Interviewer: The target is a serine acetyltransferase from Bacillaceae, an enzyme in the pathway that makes cysteine from serine, and the chain shown may be only one domain of it. The binder is a nanobody of 116 residues.
Target sequence: MENLKRDIKVNKFSDPTKACLFITYRLGNWVYYNLKIPLFRELVLFIYKILDLIFIRIINNAQIPARAKIGGGLRLPHGGNGIIIHPNAEIGENCTIFHQVTIGYKDSPTKSYGPPILKNSVYVGAGAKILGDIIIEDESIIGANAVVVKNVPLKSTAVGIPAQIIKQAKK
Starting design: QVQLVESGGGLVRTGGSLRLSCAASGSISSDVITKWYRQAPGLQREWIATIFDEDFTRYASSVEGRFTGSRENEETVYLYLNNLEPEDTAVYYCEVIDLERKLLYWGQGTQVTVSS

The predicted pose of the binder on its target:
């Protein structure tokens, strides 16, 4: 409830399907972690799966699973369009995530690495891929279409393929 | 060859207002993010605002509600300082992150002094 209220404050809802996306995810997330009444939980999860299919998977072509831990104040400038978040991902408070962003495991023929952890107030540009067992620290900025496979330090900007850190000006 | 010039600082009384500007000279891309910092004497530089685009500016809690950032174009950004207090006395700096060119630019600063 508090997280949804914070999400509403930071987003524009000219498209009502964006509001439905937030409601669906926050319901699913709350039920997944908090609802303990067996029959009622399973009923609500079934309803959630229908809502997820419609408002997240079909309308937004997205995957924003109930299991993913996403802090309040999530800003989605273009809704969920093309956003794929792994169920094990953790995303902090007040993050901004543009369309076509992937936050998931880094796969090789022999191993899977992940999930990523995004801390607070992270800004993720359109089309960025954040992959592997990495940490994206507070207040960092990920450039559009960046492929981030290494940790991004506090208040840093990462751009490119593979992403490199643009250093902050000293003093 | 890009230089950032902050301007608009000065002396103002408590409760007063100022408009700071950050103007880039030279070639700068259309994909930029501008940050504002300030540094009071004897203190570390403090982040105060990040202007991502025309619709989104993030503020430090110390200035939220009183300061407003706006972008005129890729080269020029304003920071409106309202209801100024003596604690706001500092040199104010802008930083421009050019995401396309992968370059950081830093201005020389403009002094803001708030008298009681």
């Amino acid at each position: 409830m508090e997280n949804l209220k914070r999400d509403i404050k930071v987003n524009k809802f000219s498209d009502p399907t964006k509001a439905c996306l937030f409601i669906t995810y926050r319901l699913g997330n709350w039920v997944y972690y908090n609802l303990k009444i067996p029959l009622f939980r399973e009923l609500v999860l079934f309803i959630y799966k229908i809502l997820d299919l419609i408002f997240i998977r079909i309308i937004n072509n997205a995957q924003i699973p109930a299991r993913a831990k996403i802090g309040g104040g999530l800003r989605l400038p273009h809704g969920g369009n093309g956003i794929i978040i792994h169920p094990n991902a953790e995303i902090g408070e007040n993050c901004t995530i543009f369309h076509q962003v992937t936050i998931g495991y880094k796969d090789s023929p022999t191993k899977s690495y992940g999930p990523p952890i995004l801390k607070n107030s992270v800004y993720v540009g359109a089309g960025a891929k954040i992959l592997g067992d990495i940490i994206i620290e507070d207040e960092s900025i990920i450039g559009a279409n960046a492929v981030v496979v290494k940790n991004v330090p506090l208040k840093s900007t990462a751009v490119g393929i593979p992403a490199q850190i643009i250093k902050q000006a000293k003093k | 060859q890009v230089q950032l010039v902050e301007s608009g600082g000065g002396l103002v009384r408590t409760g007063g207002s100022l408009r700071l500007s950050c103007a880039a000279s030279g070639s700068i891309s259309s994909d930029v993010i501008t940050k504002w910092y300030r540094q009071a004497p004897g203190l570390q530089r403090e982040w105060i605002a990040t202007i991502f685009d025309e619709d989104f500016t993030r503020y430090a809690s110390s200035v939220e509600g009183r300061f407003t950032g706006s972008r005129e174009n890729e080269e020029t950004v304003y920071l409106y300082l309202n209801n100024l207090e003596p604690e706001d006395t500092a040199v104010y700096y802008c930083e421009v992150i050019d995401l396309e060119r992968k370059l950081l630019y830093w201005g020389q600063g403009t002094q803001v002094t708030v008298s009681s």
How does that design sit?

Designer: It rests on target loops. In CDR2, binder Phe52 packs on target Tyr123 and Ile141, Phe56 on Arg75 and Tyr123, and Asp55 forms a salt bridge with Lys12. The Arg58 side chain hydrogen-bonds to the backbone of Asn94 and Ser121. In CDR1, Ile33 packs on Ile141. In CDR3, Ile97 packs on Thr157, Lys102 on Val159, and Leu104 on Ile166, Lys167 and Gln168.

Everything here, poses and outcomes alike, is computed by a model; no assay has measured any binding. Residues are numbered straight along each chain, not by an antibody scheme. A mutant replaces the running best only if it scores above it.

Interviewer: Take F52M with I97L. What is at stake?

Designer: Phe52 covers target Tyr123 and Ile141, while Ile97 leans on Thr157. The mutant scores far below the running best, so the starting design stays. The model finds no placement it trusts, so there are no new contacts to read. Both changes keep a greasy side chain, and nothing here says which one hurts.

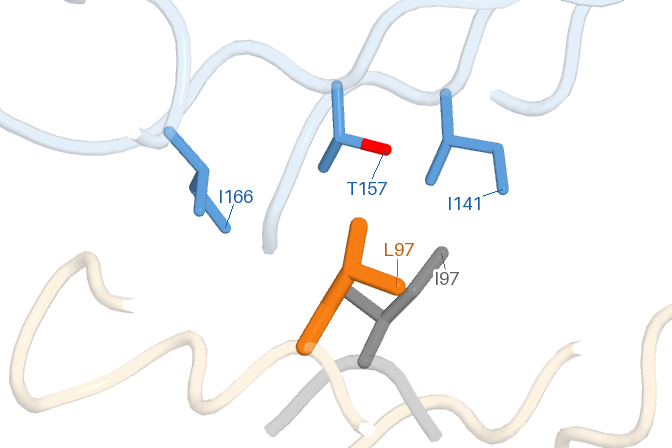
Close-up of I97L with target residues Ile141, Thr157 and Ile166; the old side chain is gray, the new one orange and the target blue. Dashes in these pictures mark polar contacts in a single prediction; the description keeps to bonds found in a majority of the models.

Interviewer: And R58H together with K102I?

Designer: Arg58 holds the backbone of target Asn94 and Ser121 and packs on Ser121; Lys102 packs on Val159. In silico, the pair underperforms by a wide margin and is dropped. No dependable pose emerges. One plausible reason is that histidine, being shorter, cannot replace arginine's reach, though K102I may share the blame.

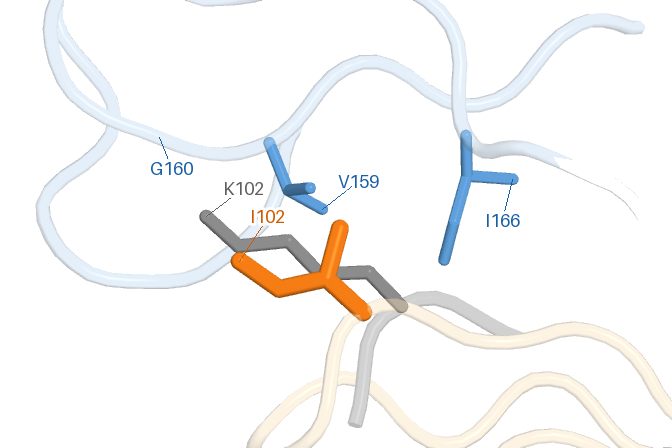
Close-up of K102I with target residues Val159, Gly160 and Ile166.

Interviewer: Next, I33S and L99F. What do those residues do beforehand?

Designer: Ile33 packs on target Ile141, and Leu99 makes only glancing contact with Thr157 and Val159. The double mutation is predicted to be severely damaging, and the running best stands. The binder's position becomes uncertain. Serine is small and polar, so it probably offers Ile141 less greasy surface, but the effect of the larger ring at 99 can't be separated from that.

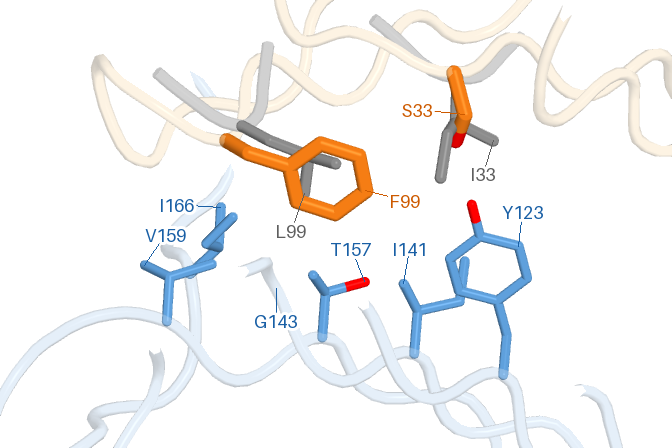
Close-up of I33S and L99F with target residues Tyr123, Ile141, Gly143, Thr157, Val159 and Ile166.

Interviewer: What about E95Y with I97K?

Designer: Glu95 has no lasting contact with the target, whereas Ile97 packs on Thr157. This mutant falls far below the running best, which is kept. The prediction doesn't settle on an interface. Lysine puts a charge where a greasy side chain was, a likely cost, although the tyrosine arrives at the same time.

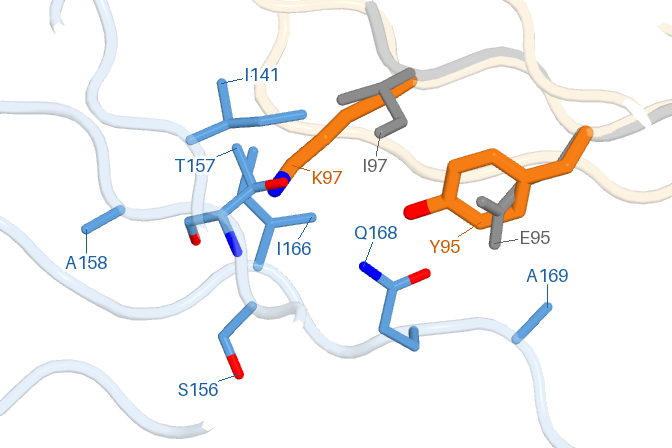
Close-up of E95Y and I97K, laid onto the earlier design's pose, with target residues Ile141, Ser156, Thr157, Ala158, Ile166, Gln168 and Ala169.

Interviewer: Now two CDR2 mutations, F52P and F56W.

Designer: Both phenylalanines lie against target Tyr123; Phe52 also packs on Ile141 and Phe56 on Arg75. Together the replacements are predicted to be heavily damaging, and neither is carried forward. The modelled complex loses its definition. Proline stiffens the backbone and has a smaller side chain than phenylalanine, which may disturb the loop, but tryptophan's extra bulk could matter too.

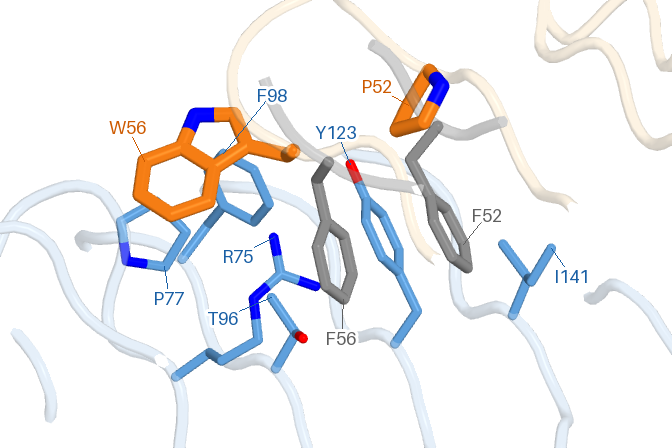
Close-up of F52P and F56W with target residues Arg75, Pro77, Thr96, Phe98, Tyr123 and Ile141.

Interviewer: F52P can also be paired with E95R. How does that compare?

Designer: Position 52 again gives up its ring against Tyr123 and Ile141, while Glu95 starts without a steady partner on the target. The result is far worse than the running best, so the starting design remains. Again there is no reliable pose. Proline's poor fit at 52 is a reasonable suspicion, since it is common to both mutants, but neither tests it alone.

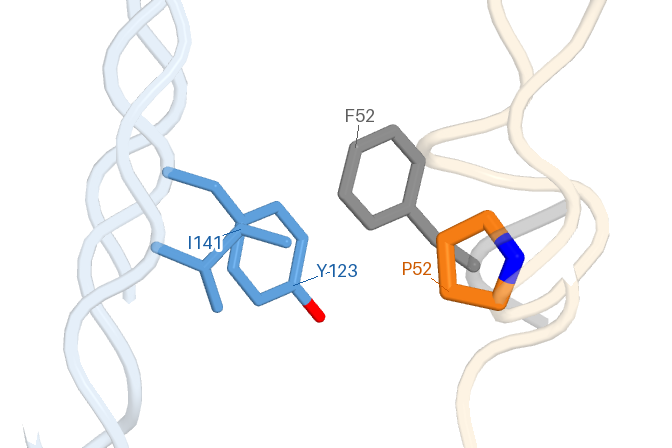
Close-up of F52P, laid onto the earlier design's pose, with target residues Tyr123 and Ile141.

Interviewer: Suppose R58Y is combined with E95Q.

Designer: That removes the Arg58 side chain's hydrogen bonds to the backbone of target Asn94 and Ser121, along with its packing on Ser121. Glu95 has no settled contact to lose. In silico the mutant underperforms badly, and Arg58 and Glu95 are retained. The model can't place it with confidence. Losing arginine's charged, many-handed hydrogen-bonding group is the likelier problem, though E95Q is not excluded.

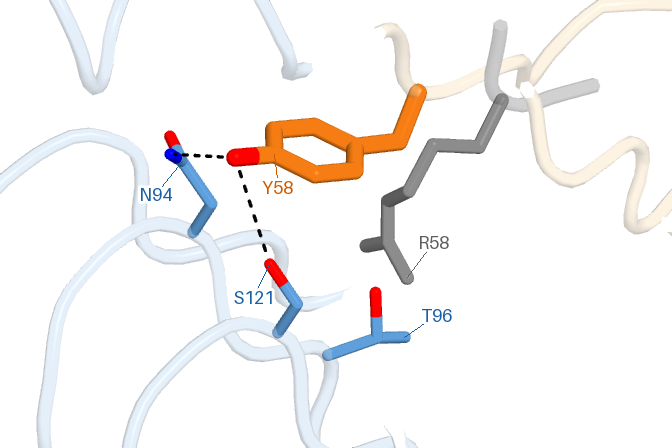
Close-up of R58Y with target residues Asn94, Thr96 and Ser121.

Interviewer: In CDR3, what happens with I97L and L104F?

Designer: Ile97 packs on target Thr157, and Leu104 on Ile166, Lys167 and Gln168. This mutant scores above the running best and replaces it, so Leu97 and Phe104 are carried forward. Leu97 now packs on Ile166. Phe104 keeps its three partners and adds backbone-to-backbone hydrogen bonds with Lys167 and Ala169; Lys102 gains one with Lys167. Phenylalanine's broad ring probably suits this stretch, but the gain belongs to the pair.

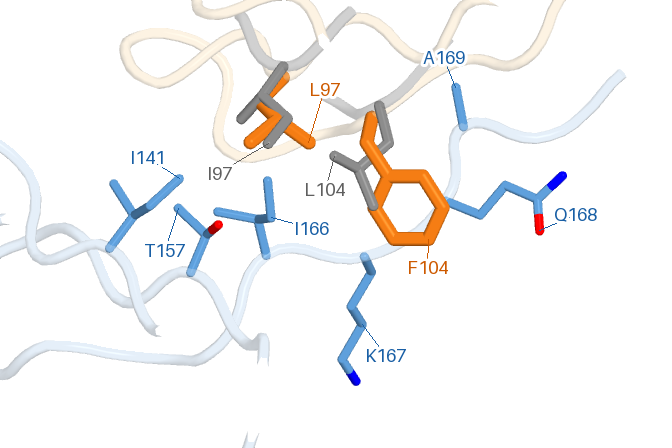
Close-up of I97L and L104F with target residues Ile141, Thr157, Ile166, Lys167, Gln168 and Ala169.

Interviewer: From there, F56Y and K102E?

Designer: Phe56 packs on target Arg75 and Tyr123. Lys102 packs on Val159 and shares a backbone hydrogen bond with Lys167. The double mutation is predicted to be advantageous, so Tyr56 and Glu102 join the running best. Tyr56 keeps both partners and Glu102 still packs on Val159, but the backbone bond to Lys167 is gone. These contacts don't explain the improvement.

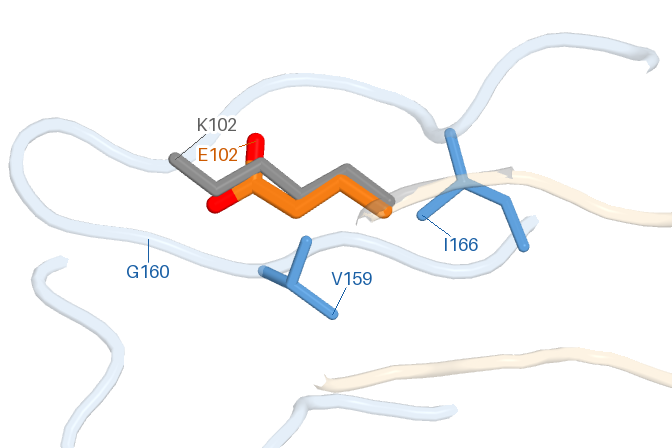
Close-up of K102E with target residues Val159, Gly160 and Ile166.

Interviewer: Then F52V with F104K.

Designer: Phe52 packs on target Tyr123 and Ile141; Phe104 packs on Ile166, Lys167 and Gln168 and has backbone bonds to Lys167 and Ala169. The mutant lands far below the running best and is set aside. Val52 loses Ile141. Lys104 keeps the backbone bonds but no longer packs on Lys167, although Leu103 now does, and Trp106 gains a hydrogen bond to Gln168. Arg58 lets go of Ser121. A likely reason is that smaller or charged side chains cover less greasy surface.

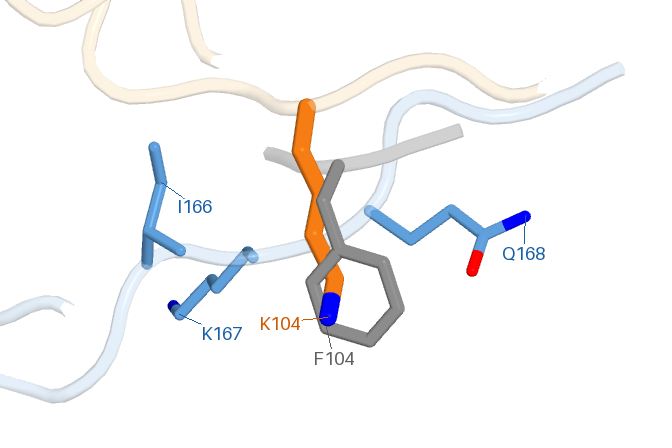
Close-up of F104K with target residues Ile166, Lys167 and Gln168.

Interviewer: How about L97V and F104D?

Designer: Leu97 packs on target Ile166, and Phe104 has the packing and backbone bonds just described. By prediction this is a strongly damaging pair; the running best is unchanged. Val97 only grazes Thr157 and Ile166. Asp104 packs on Gln168 alone, where its side chain also bonds to the backbone, and it keeps the backbone link to Ala169 but not to Lys167. Trp106 gains packing on Gln168. The small, charged aspartate probably can't stand in for the ring.

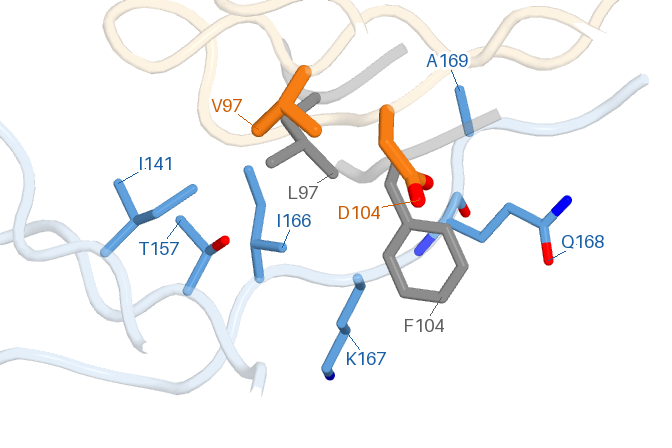
Close-up of L97V and F104D with target residues Ile141, Thr157, Ile166, Lys167, Gln168 and Ala169.

Interviewer: Consider I33V and F52L.

Designer: Ile33 packs on target Ile141, and Phe52 on Tyr123 and Ile141. The mutant outperforms the running best in silico, and Val33 and Leu52 are kept. Val33 has only slight contact with Ile141. Leu52 retains both packing partners, and its backbone gains a hydrogen bond to Tyr123. The unmutated Asp53 now forms a salt bridge with Arg75 and a hydrogen bond to Tyr123. Those polar contacts plausibly outweigh the weaker touch at 33, but the two mutations can't be credited separately.

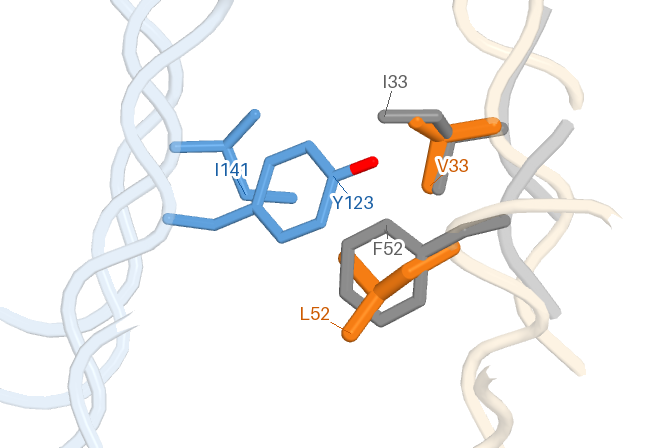
Close-up of I33V and F52L with target residues Tyr123 and Ile141.

Interviewer: And Y56R alongside L99F?

Designer: Tyr56 packs on target Arg75 and Tyr123, and Leu99 now packs on Val159. The pair scores far below the running best, and both old residues stay. No trustworthy pose comes out. Arginine at 56 would bring a positive charge near the target's own Arg75, a likely source of repulsion, though L99F may contribute.

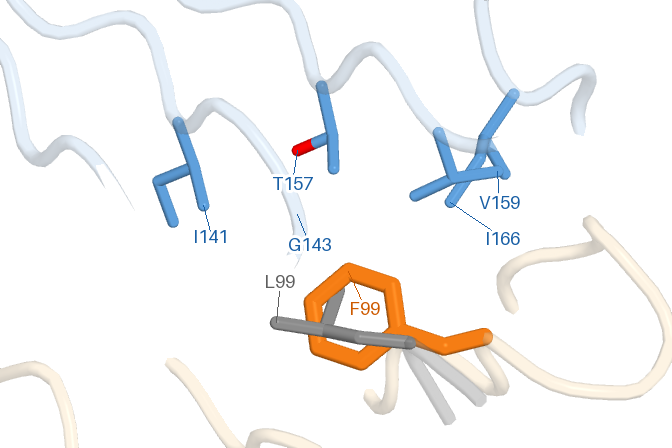
Close-up of L99F with target residues Ile141, Gly143, Thr157, Val159 and Ile166.

Interviewer: What of L52V and Y56N?

Designer: Leu52 packs on target Tyr123 and Ile141, with a backbone hydrogen bond to Tyr123; Tyr56 packs on Arg75 and Tyr123. Changing both is predicted to be very damaging, so the running best holds. The interface can't be modelled with any certainty. Both newcomers are smaller, and asparagine lacks a ring, so reduced cover over Tyr123 is a fair inference.

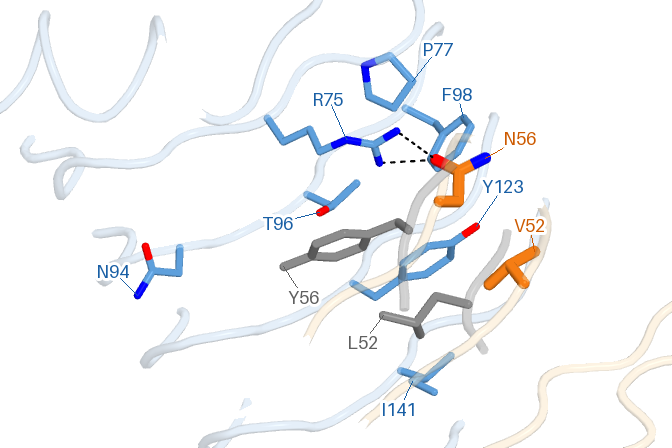
Close-up of L52V and Y56N with target residues Arg75, Pro77, Asn94, Thr96, Phe98, Tyr123 and Ile141.

Interviewer: Try swapping the sizes in CDR3: L97F and F104L.

Designer: Leu97 packs on target Thr157 and Ile166. Phe104 packs on Ile166, Lys167 and Gln168, with backbone bonds to Lys167 and Ala169. The swap underperforms by a large margin and is not adopted. The binder has no firm predicted position. The ring may simply suit 104 better than 97, but the contacts can't confirm it.

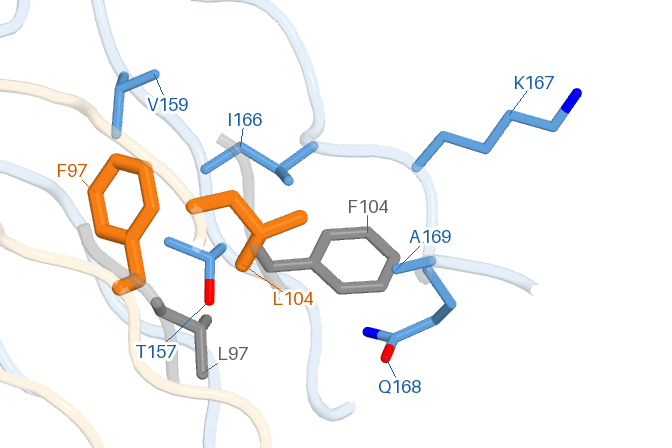
Close-up of L97F and F104L with target residues Thr157, Val159, Ile166, Lys167, Gln168 and Ala169.

Interviewer: And an acid at each place, L97E with F104E?

Designer: The same packing and backbone bonds are at stake. This mutant too is far below the running best, which keeps Leu97 and Phe104. Glu97 still packs on Thr157 and Ile166 and adds a hydrogen bond to Thr157. Glu104 keeps the backbone bonds but loses Ile166. Glu54 gains a salt bridge with Lys12, Asp55 one with Arg75, and Val33 packs on Ile141; Leu52 loses its backbone bond and Ile141, and Asp53 its bond to Tyr123. The new charge contacts apparently don't repay the lost greasy packing.

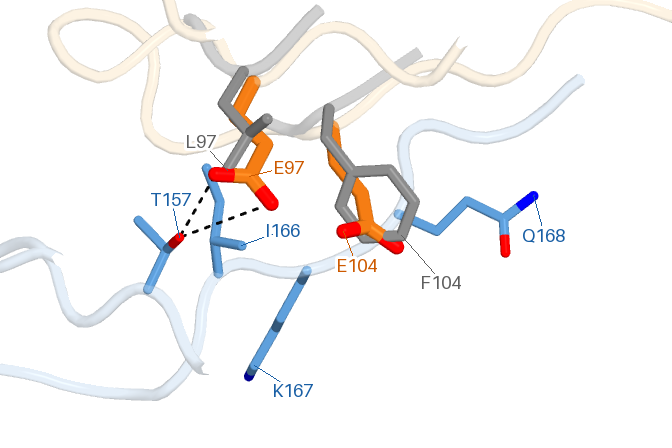
Close-up of L97E and F104E with target residues Thr157, Ile166, Lys167 and Gln168.

Interviewer: So which design ends up as the overall best?

Designer: The one carrying I33V, F52L, F56Y, I97L, K102E and L104F. It scores far above the starting design, and its predicted interface is confident.
Final design: QVQLVESGGGLVRTGGSLRLSCAASGSISSDVVTKWYRQAPGLQREWIATILDEDYTRYASSVEGRFTGSRENEETVYLYLNNLEPEDTAVYYCEVLDLERELFYWGQGTQVTVSS

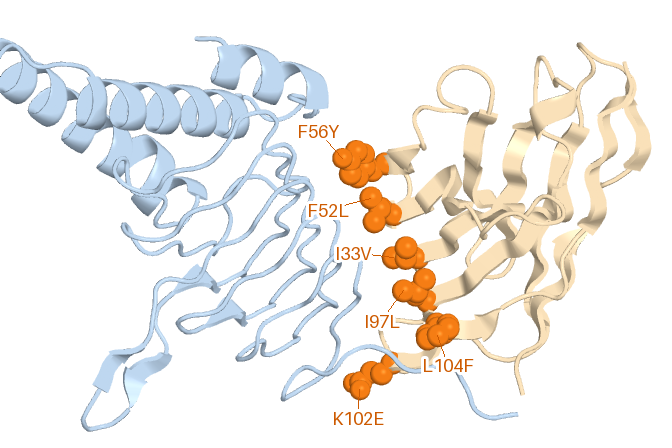
The whole final complex, with the target in pale blue, the binder in pale orange and the side chains that differ from the start as orange spheres.

Interviewer: What, then, does this target want from a binder?

Designer: The predictions favor two greasy anchors flanked by polar contacts. Every mutant carries two mutations, so each lesson about a single position is tentative.

In CDR3, position 104 favors phenylalanine against target Ile166, Lys167 and Gln168; mutants with lysine, aspartate, glutamate or leucine there all fall far behind it. Position 97 favors leucine near Thr157 and Ile166, while valine, phenylalanine and glutamate fail in its place, as lysine does in place of the original isoleucine. Leucine at 99 looks worth keeping, since phenylalanine fails there with two different partners. At 102, glutamate sits in the best design and lysine in the start, while isoleucine appears only in a failed pair.

In CDR2, position 52 favors leucine over Tyr123 and Ile141, with phenylalanine also workable; proline, valine and methionine appear only in failures. Position 56 favors tyrosine, or phenylalanine, beside Arg75 and Tyr123, and arginine, asparagine and tryptophan are best avoided. Arg58 seems worth preserving for its grip on the backbone of Asn94 and Ser121, as histidine and tyrosine both fail. Asp53 and Asp55 supply negative charge to Arg75 and Lys12, though neither is ever mutated.

At 33, in CDR1, valine or isoleucine is workable, and serine appears only in a failed pair. Position 95 touches nothing steadily, and no change there accompanies a gain.